Ranking minibinder variants against a Peptidase A2 domain-containing protein

The target is a Peptidase A2 domain-containing protein, possibly a single domain of it: MGFTYVEITVYNPADLTSWRKIELLVDSGALFTAIPRGLLEELGLTPVARRRLKVFGGDIIERDIGGAVVEHEGKRAVVPIIFGDAEDIPVLGATALESLGYQLDPVTKELKPIELLMLMIQENRG

The starting binder is: SFKEHLHIYKVVLPDSIARLKEMERTGMFKSGDKAEDLRDEIDVLEEFREALRKGKIVMEYLENQ

Predicted structure:
Amino acid sequence: MGFTYVEITVYNPADLTSWRKIELLVDSGALFTAIPRGLLEELGLTPVARRRLKVFGGDIIERDIGGAVVEHEGKRAVVPIIFGDAEDIPVLGATALESLGYQLDPVTKELKPIELLMLMIQENRG
Amino acid sequence: SFKEHLHIYKVVLPDSIARLKEMERTGMFKSGDKAEDLRDEIDVLEEFREALRKGKIVMEYLENQ
């Protein structure tokens, strides 16, 4: 019954010298990653889309969504990021975990590398 | 660093998209709201990829080769 938090480095893909570290609650039950809007705006990130999201309890909200580079322990991915409002809990969601090559161990509550990540790089493009 | 930005655009981003598409294909979220949300995340990344392609920074990097 523990919560897993992880420190993630978030980069602006247009300027990799622009980055911030943030502690996110790992939530493998949530698909989306949410990061506070203020942090994303400080990085110079702008939304590319606005999407309707179903929150706990069934209500539908709208949030801006964009892309960012995220990094943990040398692993990088480009992931969709919800520009979170003050009431949104900052979380690292399931798609970000998959893209970074992690799974959350349900027993130990630790992030563990997926040994099979190399299999997801399947196309040989020369 | 130019090389690092190019790596993000040409390698990391396509790989991230491919991983989400594999999640979709294998049917981890075959129906319901989560399947729709996964498709939305893929669409957002495709939109972001297009924005980067059209963006000044990617064009500046490509032109400086």

Every structure and binding outcome described here is computed rather than measured.

1. The first round makes two edits, E4D and F48I. In the binder's first helix, Glu4 rests against target Leu16 and forms a salt bridge with Arg76; in its second, Phe48 covers target Pro13, Val48, Gly67 and Val78. On this prediction, the pair would make binding stronger, and both edits are carried forward. Asp4 only grazes Leu16, Ile48 sits against Gly67, and binder Lys34 loses a hydrogen bond to the backbone of target Gly29. These sparser contacts do not explain the gain, and neither edit can be credited alone.

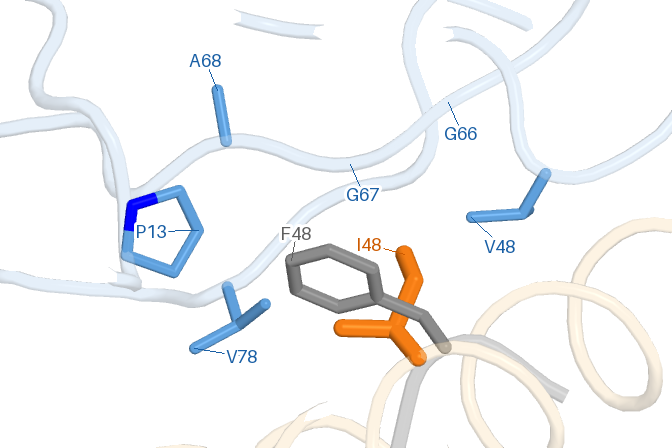
F48I is shown near target Pro13, Val48, Gly67 and Val78, with the old side chain gray, the new one orange and target residues blue. Dashes in these pictures mark polar contacts in a single prediction; the text follows the consensus of the predictions, so the two can differ.

2. D43Q and E47F both alter the second helix, where Asp43 has no lasting contact with the target and Glu47 forms a salt bridge with target Arg51. The variant is predicted to bind about as well as the best design so far and is not kept. Phe47 leans on target Val48 and binder Phe29 reaches target Ala94, while a salt bridge between binder Asp33 and target Lys54 disappears. New nonpolar contact may roughly offset the lost charge pairs.

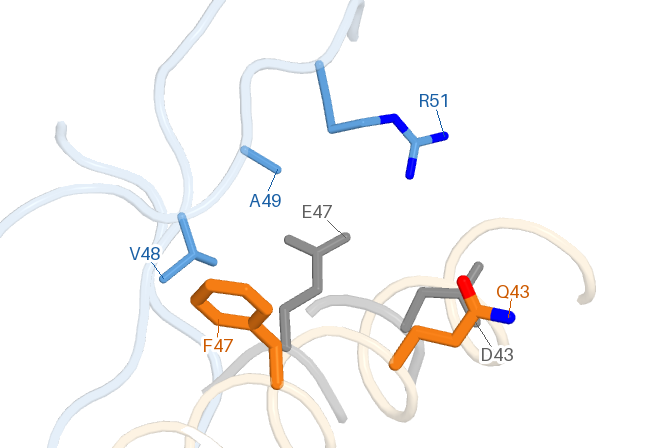
E47F and D43Q are shown with target Val48, Ala49 and Arg51.

3. I8A shortens a first-helix isoleucine that nestles against target Leu16 and Val69. The binder bearing I8A is expected to stick far worse than the best design so far, so Ile8 stays. The variant cannot be placed reliably on the target, leaving no new contacts to read. Because this edit comes alone, it points directly to position 8, where alanine's methyl group is probably too small to cover the hydrophobic patch.

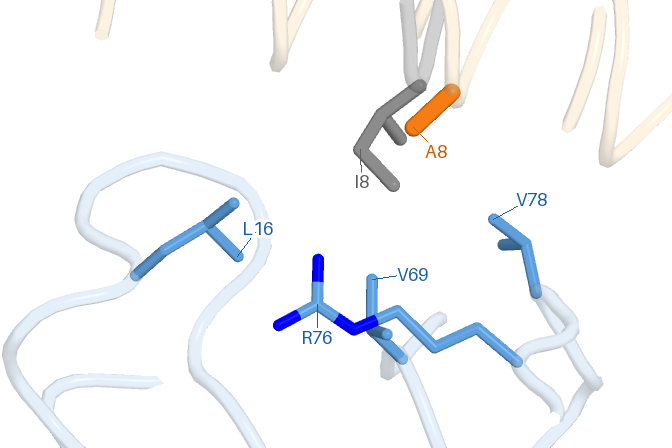
I8A is shown with target Leu16, Val69, Arg76 and Val78.

4. This round pairs D4E with H5L. Binder Asp4 brushes target Leu16, while His5 lies against target Ala14, Asp15 and Leu16 and hydrogen-bonds to the backbone of Ala14 and Leu16. The change seems to hurt predicted binding and is dropped. Glu4 regains its fuller contact with Leu16 and its salt bridge to target Arg76, and Leu5 still meets Ala14 and Leu16, without hydrogen bonds. Leucine may be a poor match for this loop's polar backbone, though the edits are not separated. Restoring a salt bridge evidently does not guarantee a better design.

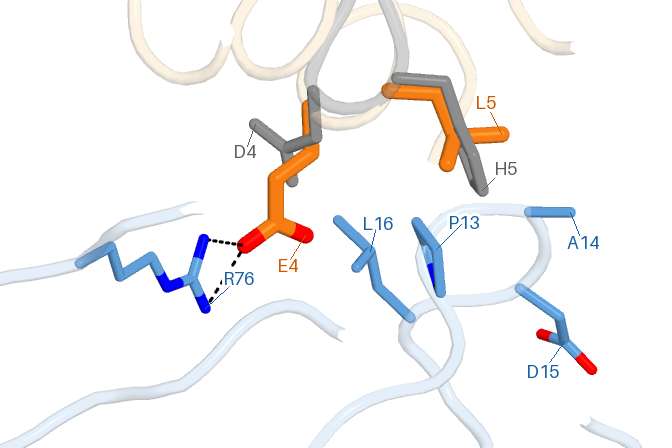
H5L and D4E are shown with target Ala14, Asp15, Leu16 and Arg76.

5. K34L and D40E change two second-helix residues at the edge of the interface: Lys34 skims target Gly29 and Leu31, and Asp40 just reaches target Arg51. The pair is computed to be binding-neutral and is not adopted. Leu34 makes only light contact with Leu31, as does Glu40 with Arg51. These side chains probably engage too little, before or after, for the swaps to register.

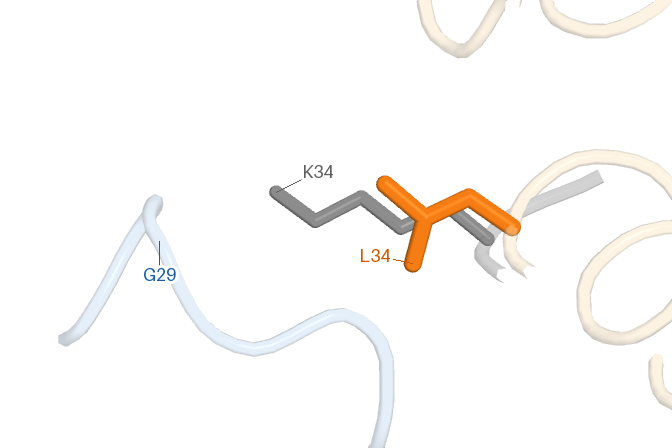
K34L is shown beside target Gly29.

6. I8Q and V44M edit the first and second helices together. Binder Ile8 contacts target Leu16 and Val69, and binder Val44 contacts target Ile65 and Pro80. Against the target, this form is predicted to perform far worse than the best design so far, and it is set aside. No dependable bound arrangement emerges. Glutamine brings a polar amide to a hydrophobic patch, and methionine may be too long for the valine's space; either or both could be responsible.

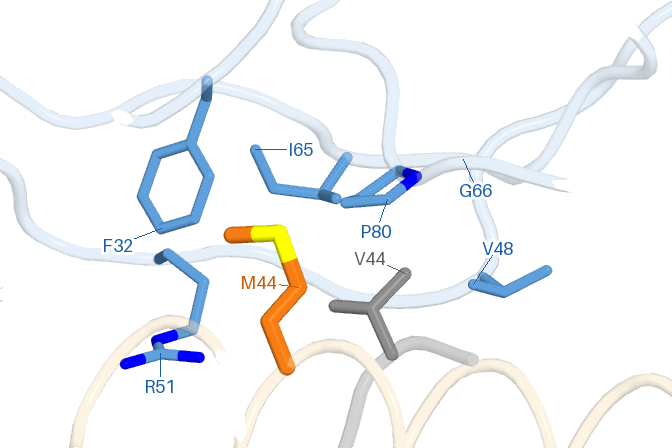
V44M is shown with target Phe32, Val48, Arg51, Ile65 and Pro80.

7. L52I exchanges a second-helix leucine, which rests on target Pro13 and Ala14, for its isomer. On this prediction, L52I would make binding much weaker, so Leu52 stays. Ile52 has no consistent contact with the target, and binder His5 loses its hydrogen bond to the backbone of target Leu16, although binder Lys34 regains its bond to target Gly29. Isoleucine branches closer to the backbone and probably cannot reach the loop as leucine does. Shape can matter even when size and hydrophobicity hardly change.

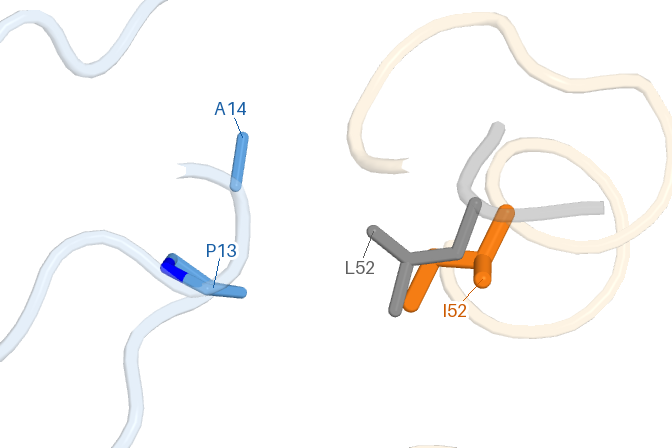
L52I is shown with target Pro13 and Ala14.

8. V12K and L45V both face one target strand. Binder Val12 lies against its Arg76 and Ala77, and binder Leu45 against its Val78, Val79 and Pro80. The variant is modelled as binding far worse and is discarded. Lys12 retains only Arg76, Val45 only Pro80, and binder Ile8 loses target Leu16, while binder Lys34 gains a hydrogen bond to target Gly29. A positive charge beside arginine and a shorter side chain over the hydrophobic strand are both plausible causes.

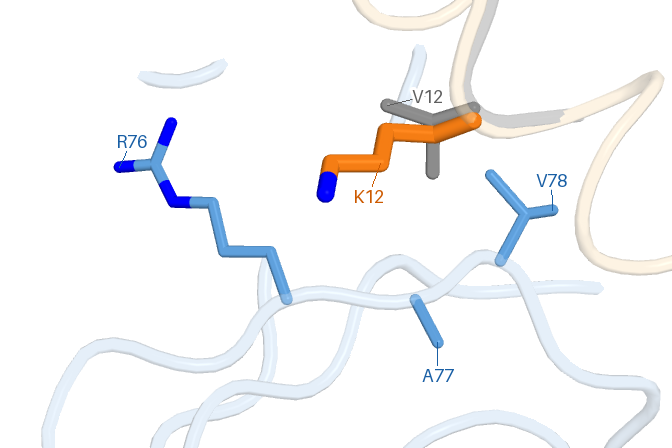
V12K is shown with target Arg76, Ala77 and Val78.

9. This round combines S16V with L45A. Ser16, in the binder's first helix, touches target Val78 and hydrogen-bonds to its backbone, while binder Leu45 spans target Val78 to Pro80. The binder bearing both edits is expected to stick far worse than the best design so far, and neither is kept. Its position on the target is too uncertain to assign contacts. Valine lacks serine's hydroxyl and alanine lacks leucine's bulk, so the pair may remove both polar and nonpolar holds on the same strand.

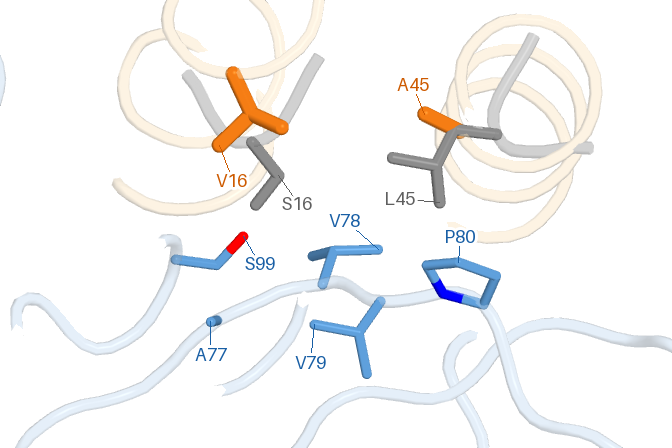
L45A and S16V are shown with target Ala77, Val78, Val79, Pro80 and Ser99.

10. A51K lengthens a second-helix alanine that makes no regular contact with the target. The change seems to help predicted binding, and Lys51 joins Asp4 and Ile48 in the best design so far. The lysine lies against target Val48. The hydrocarbon portion of its side chain probably reaches a surface that alanine cannot, while its charged tip can remain exposed.

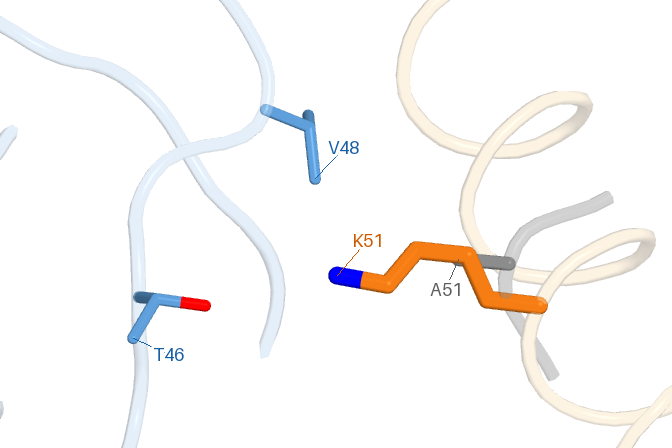
A51K is shown with target Thr46 and Val48.

11. V44E replaces a binder valine that now sits among target Val48, Ile65 and Pro80. The edit is a large predicted loss for binding, so Val44 stays. The calculation yields no trustworthy placement for the variant. The likely reason is that a carboxylate in this hydrophobic site must shed water and gets little in return from its nonpolar neighbors.

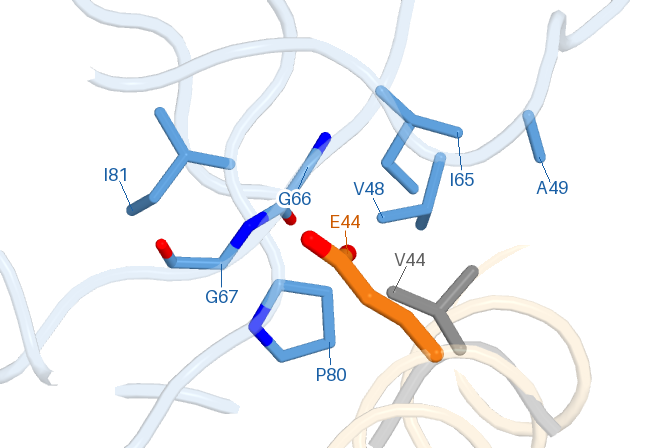
V44E is laid onto the earlier design's pose, with target Val48, Ile65, Gly66 and Pro80.

12. H5Y and I8M alter neighboring turns of the first helix. His5 touches target Asp15 and Leu16 and hydrogen-bonds to the Leu16 backbone, while Ile8 meets target Leu16 and Val69. This form is computed to perform worse than the best design so far and is not retained. Tyr5 only brushes target Pro13 and Leu16, and Met8 leaves Leu16 to contact target Pro13, Val69 and Val78. A looser fit around Leu16 may account for the decline, with each edit's share unknown.

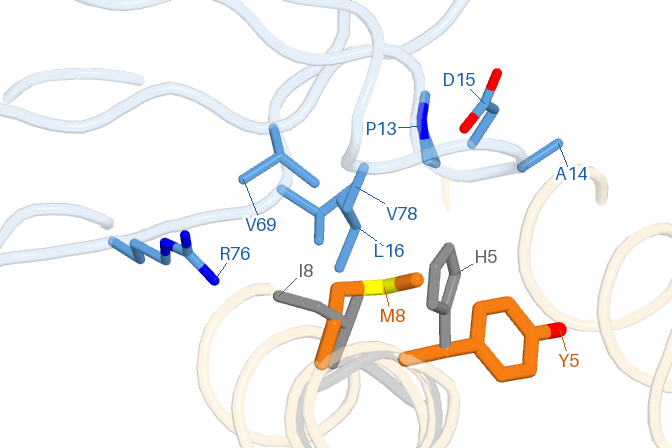
I8M and H5Y are shown with target Pro13, Asp15, Leu16, Val69 and Val78.

13. S16N and E41D change two polar binder residues. Ser16 hydrogen-bonds to the backbone of target Val78; Glu41, in the second helix, lies along target Phe32, Pro80 and Thr95 and hydrogen-bonds to Thr95. On this prediction, the pair would make binding weaker, and it is dropped. Asn16 keeps the backbone bond and touches target Ala77 and Ser99. Asp41 keeps Pro80 but trades Phe32 and Thr95 for a salt bridge with target Arg51, which also bonds to the backbone of binder Asp37. Binder Ile8, Val12 and Arg19 lose target Leu16, Arg76 and Ser99, respectively, suggesting that the new interactions come at the expense of the first helix's fit.

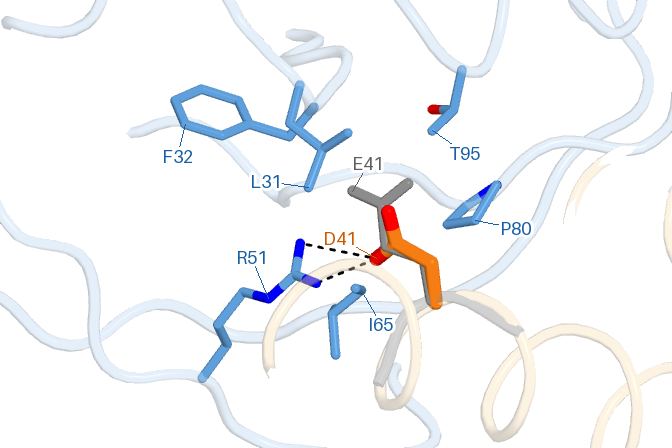
E41D is shown with target Phe32, Arg51, Pro80 and Thr95.

14. M23H and F29L edit the binder's first helix and the loop after it. Met23 rests against target Thr95 and Glu98, and Phe29 against target Leu31. The variant is predicted to bind far worse, so both original residues stay. His23 hydrogen-bonds to Glu98 but loses methionine's packing, and Leu29 has no stable target contact. A hydrogen bond probably cannot replace the nonpolar coverage lost at these positions.

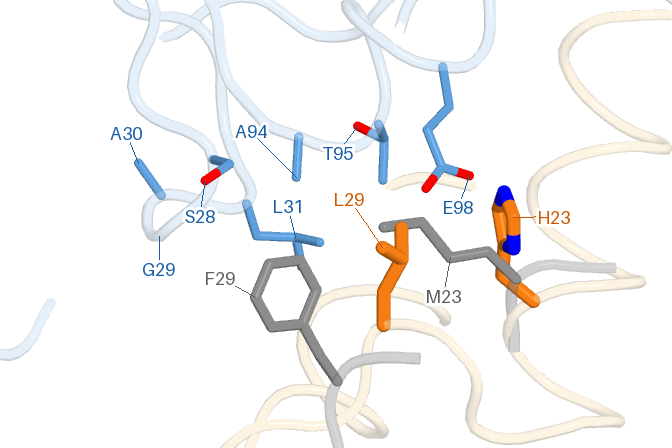
M23H and F29L are shown with target Leu31, Ala94, Thr95 and Glu98.

15. This round pairs D15K with F29S. The binder's Asp15, in the first helix, has no persistent target contact, while its Phe29 leans on target Leu31. The binder bearing these edits is expected to stick far worse than the best design so far and is set aside. No bound structure is predicted with confidence. Both variants that replace Phe29 fare badly, which suggests that its ring matters, but each carries another edit, and the charge reversal here could also contribute.

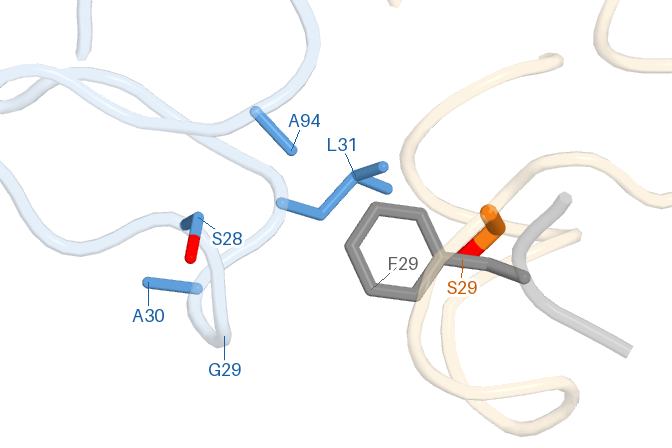
F29S is laid onto the earlier design's pose, with target Gly29, Ala30, Leu31 and Ala94.

16. M28Y and E47I change binder Met28, a loop residue with no sustained target contact, and Glu47, which now rests on target Val48. The change seems to do essentially nothing to predicted binding and is not carried forward. Tyr28 just grazes target Glu98, and Ile47 meets the same Val48. Position 47 appears tolerant, since variants with phenylalanine or isoleucine there both rank about level with glutamate.

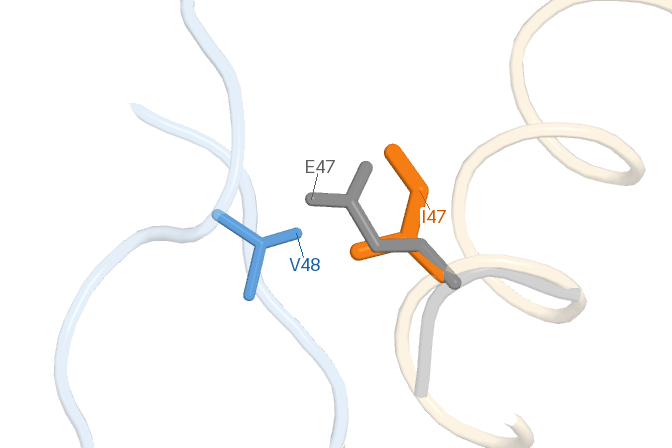
E47I is shown beside target Val48.

17. E41D and L45F lie one turn apart in the second helix. Glu41 contacts target Phe32, Pro80 and Thr95, with a hydrogen bond to Thr95, and Leu45 covers target Val78 to Pro80. The pair is a large computed loss for binding and is discarded. The prediction does not settle on a reliable complex. E41D accompanies a milder loss in round 13, hinting that phenylalanine crowds the strand, although neither edit is tested alone.

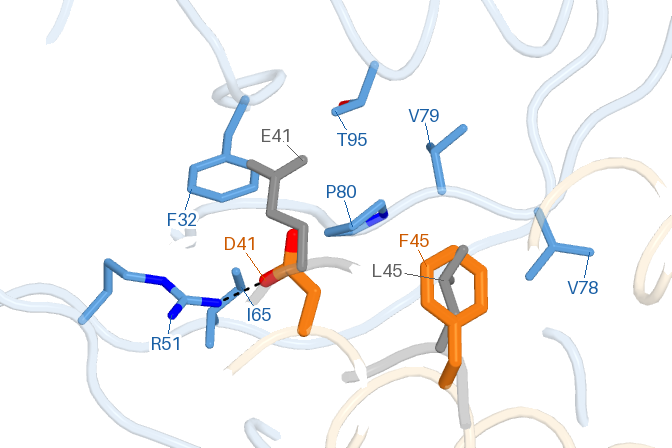
E41D and L45F are shown with target Phe32, Val78, Val79, Pro80 and Thr95.

18. This round combines H5A with D40I. Binder His5 touches target Asp15 and Leu16 and hydrogen-bonds to the Leu16 backbone, while binder Asp40 now has no lasting target contact. Against the target, this form is predicted to perform better than the best design so far, and both edits are kept. Ala5 only skims Leu16, Ile40 settles against target Phe32 and Arg51, and binder Met28 gains contact with target Glu98. The added packing may outweigh whatever histidine supplies, or the small alanine may itself ease the fit; the pair does not distinguish these.

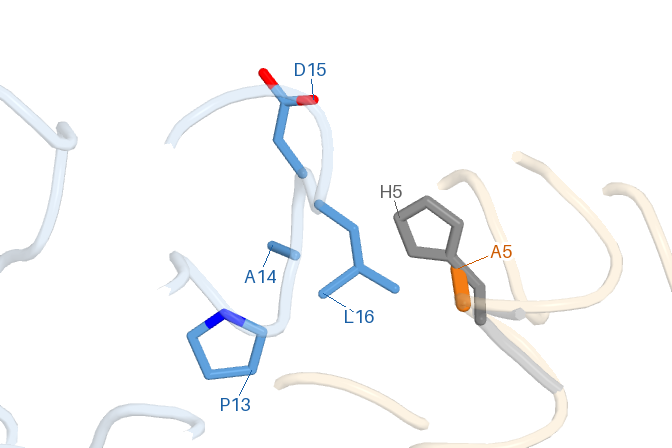
H5A is shown with target Pro13, Ala14, Asp15 and Leu16.

The best design overall carries E4D, H5A, D40I, F48I and A51K. It ranks far above the start in predicted binding, and its interface is modelled with confidence. Its sequence is: SFKDALHIYKVVLPDSIARLKEMERTGMFKSGDKAEDLRIEIDVLEEIREKLRKGKIVMEYLENQ

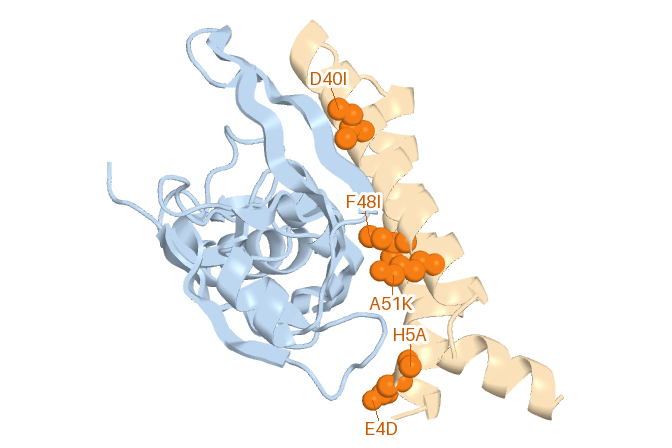
The whole final complex is shown with the target pale blue, the binder pale orange and the side chains that differ from the start as orange spheres.

The predictions favor a binder that lays closely fitted hydrophobic side chains over the target's strands and nearby loops. The clearest evidence, from single edits, supports Ile8 against target Leu16 and Val69, Val44 against target Ile65 and Pro80, and Leu52 against target Pro13 and Ala14. Paired edits suggest keeping binder Val12 and Leu45 along the target strand from Arg76 to Pro80, Met23 against target Thr95 and Glu98, and an aromatic Phe29 against target Leu31. With the same caution, they favor a small hydroxyl at binder position 16 for the backbone of target Val78, and glutamate's reach at position 41 for target Thr95.

Room for predicted improvement lies mostly around this core. Binder position 51 benefits from a long lysine, which in the final model hydrogen-bonds to target Thr46. Isoleucines at binder positions 40 and 48 and shorter residues at 4 and 5 are favored in the pairs tested, while positions 34, 43 and 47 tolerate the swaps tried. The predictions argue against shrinking core side chains, placing charge in the hydrophobic site at position 44, treating leucine and isoleucine as interchangeable at 52, or giving up established packing for a new salt bridge or hydrogen bond.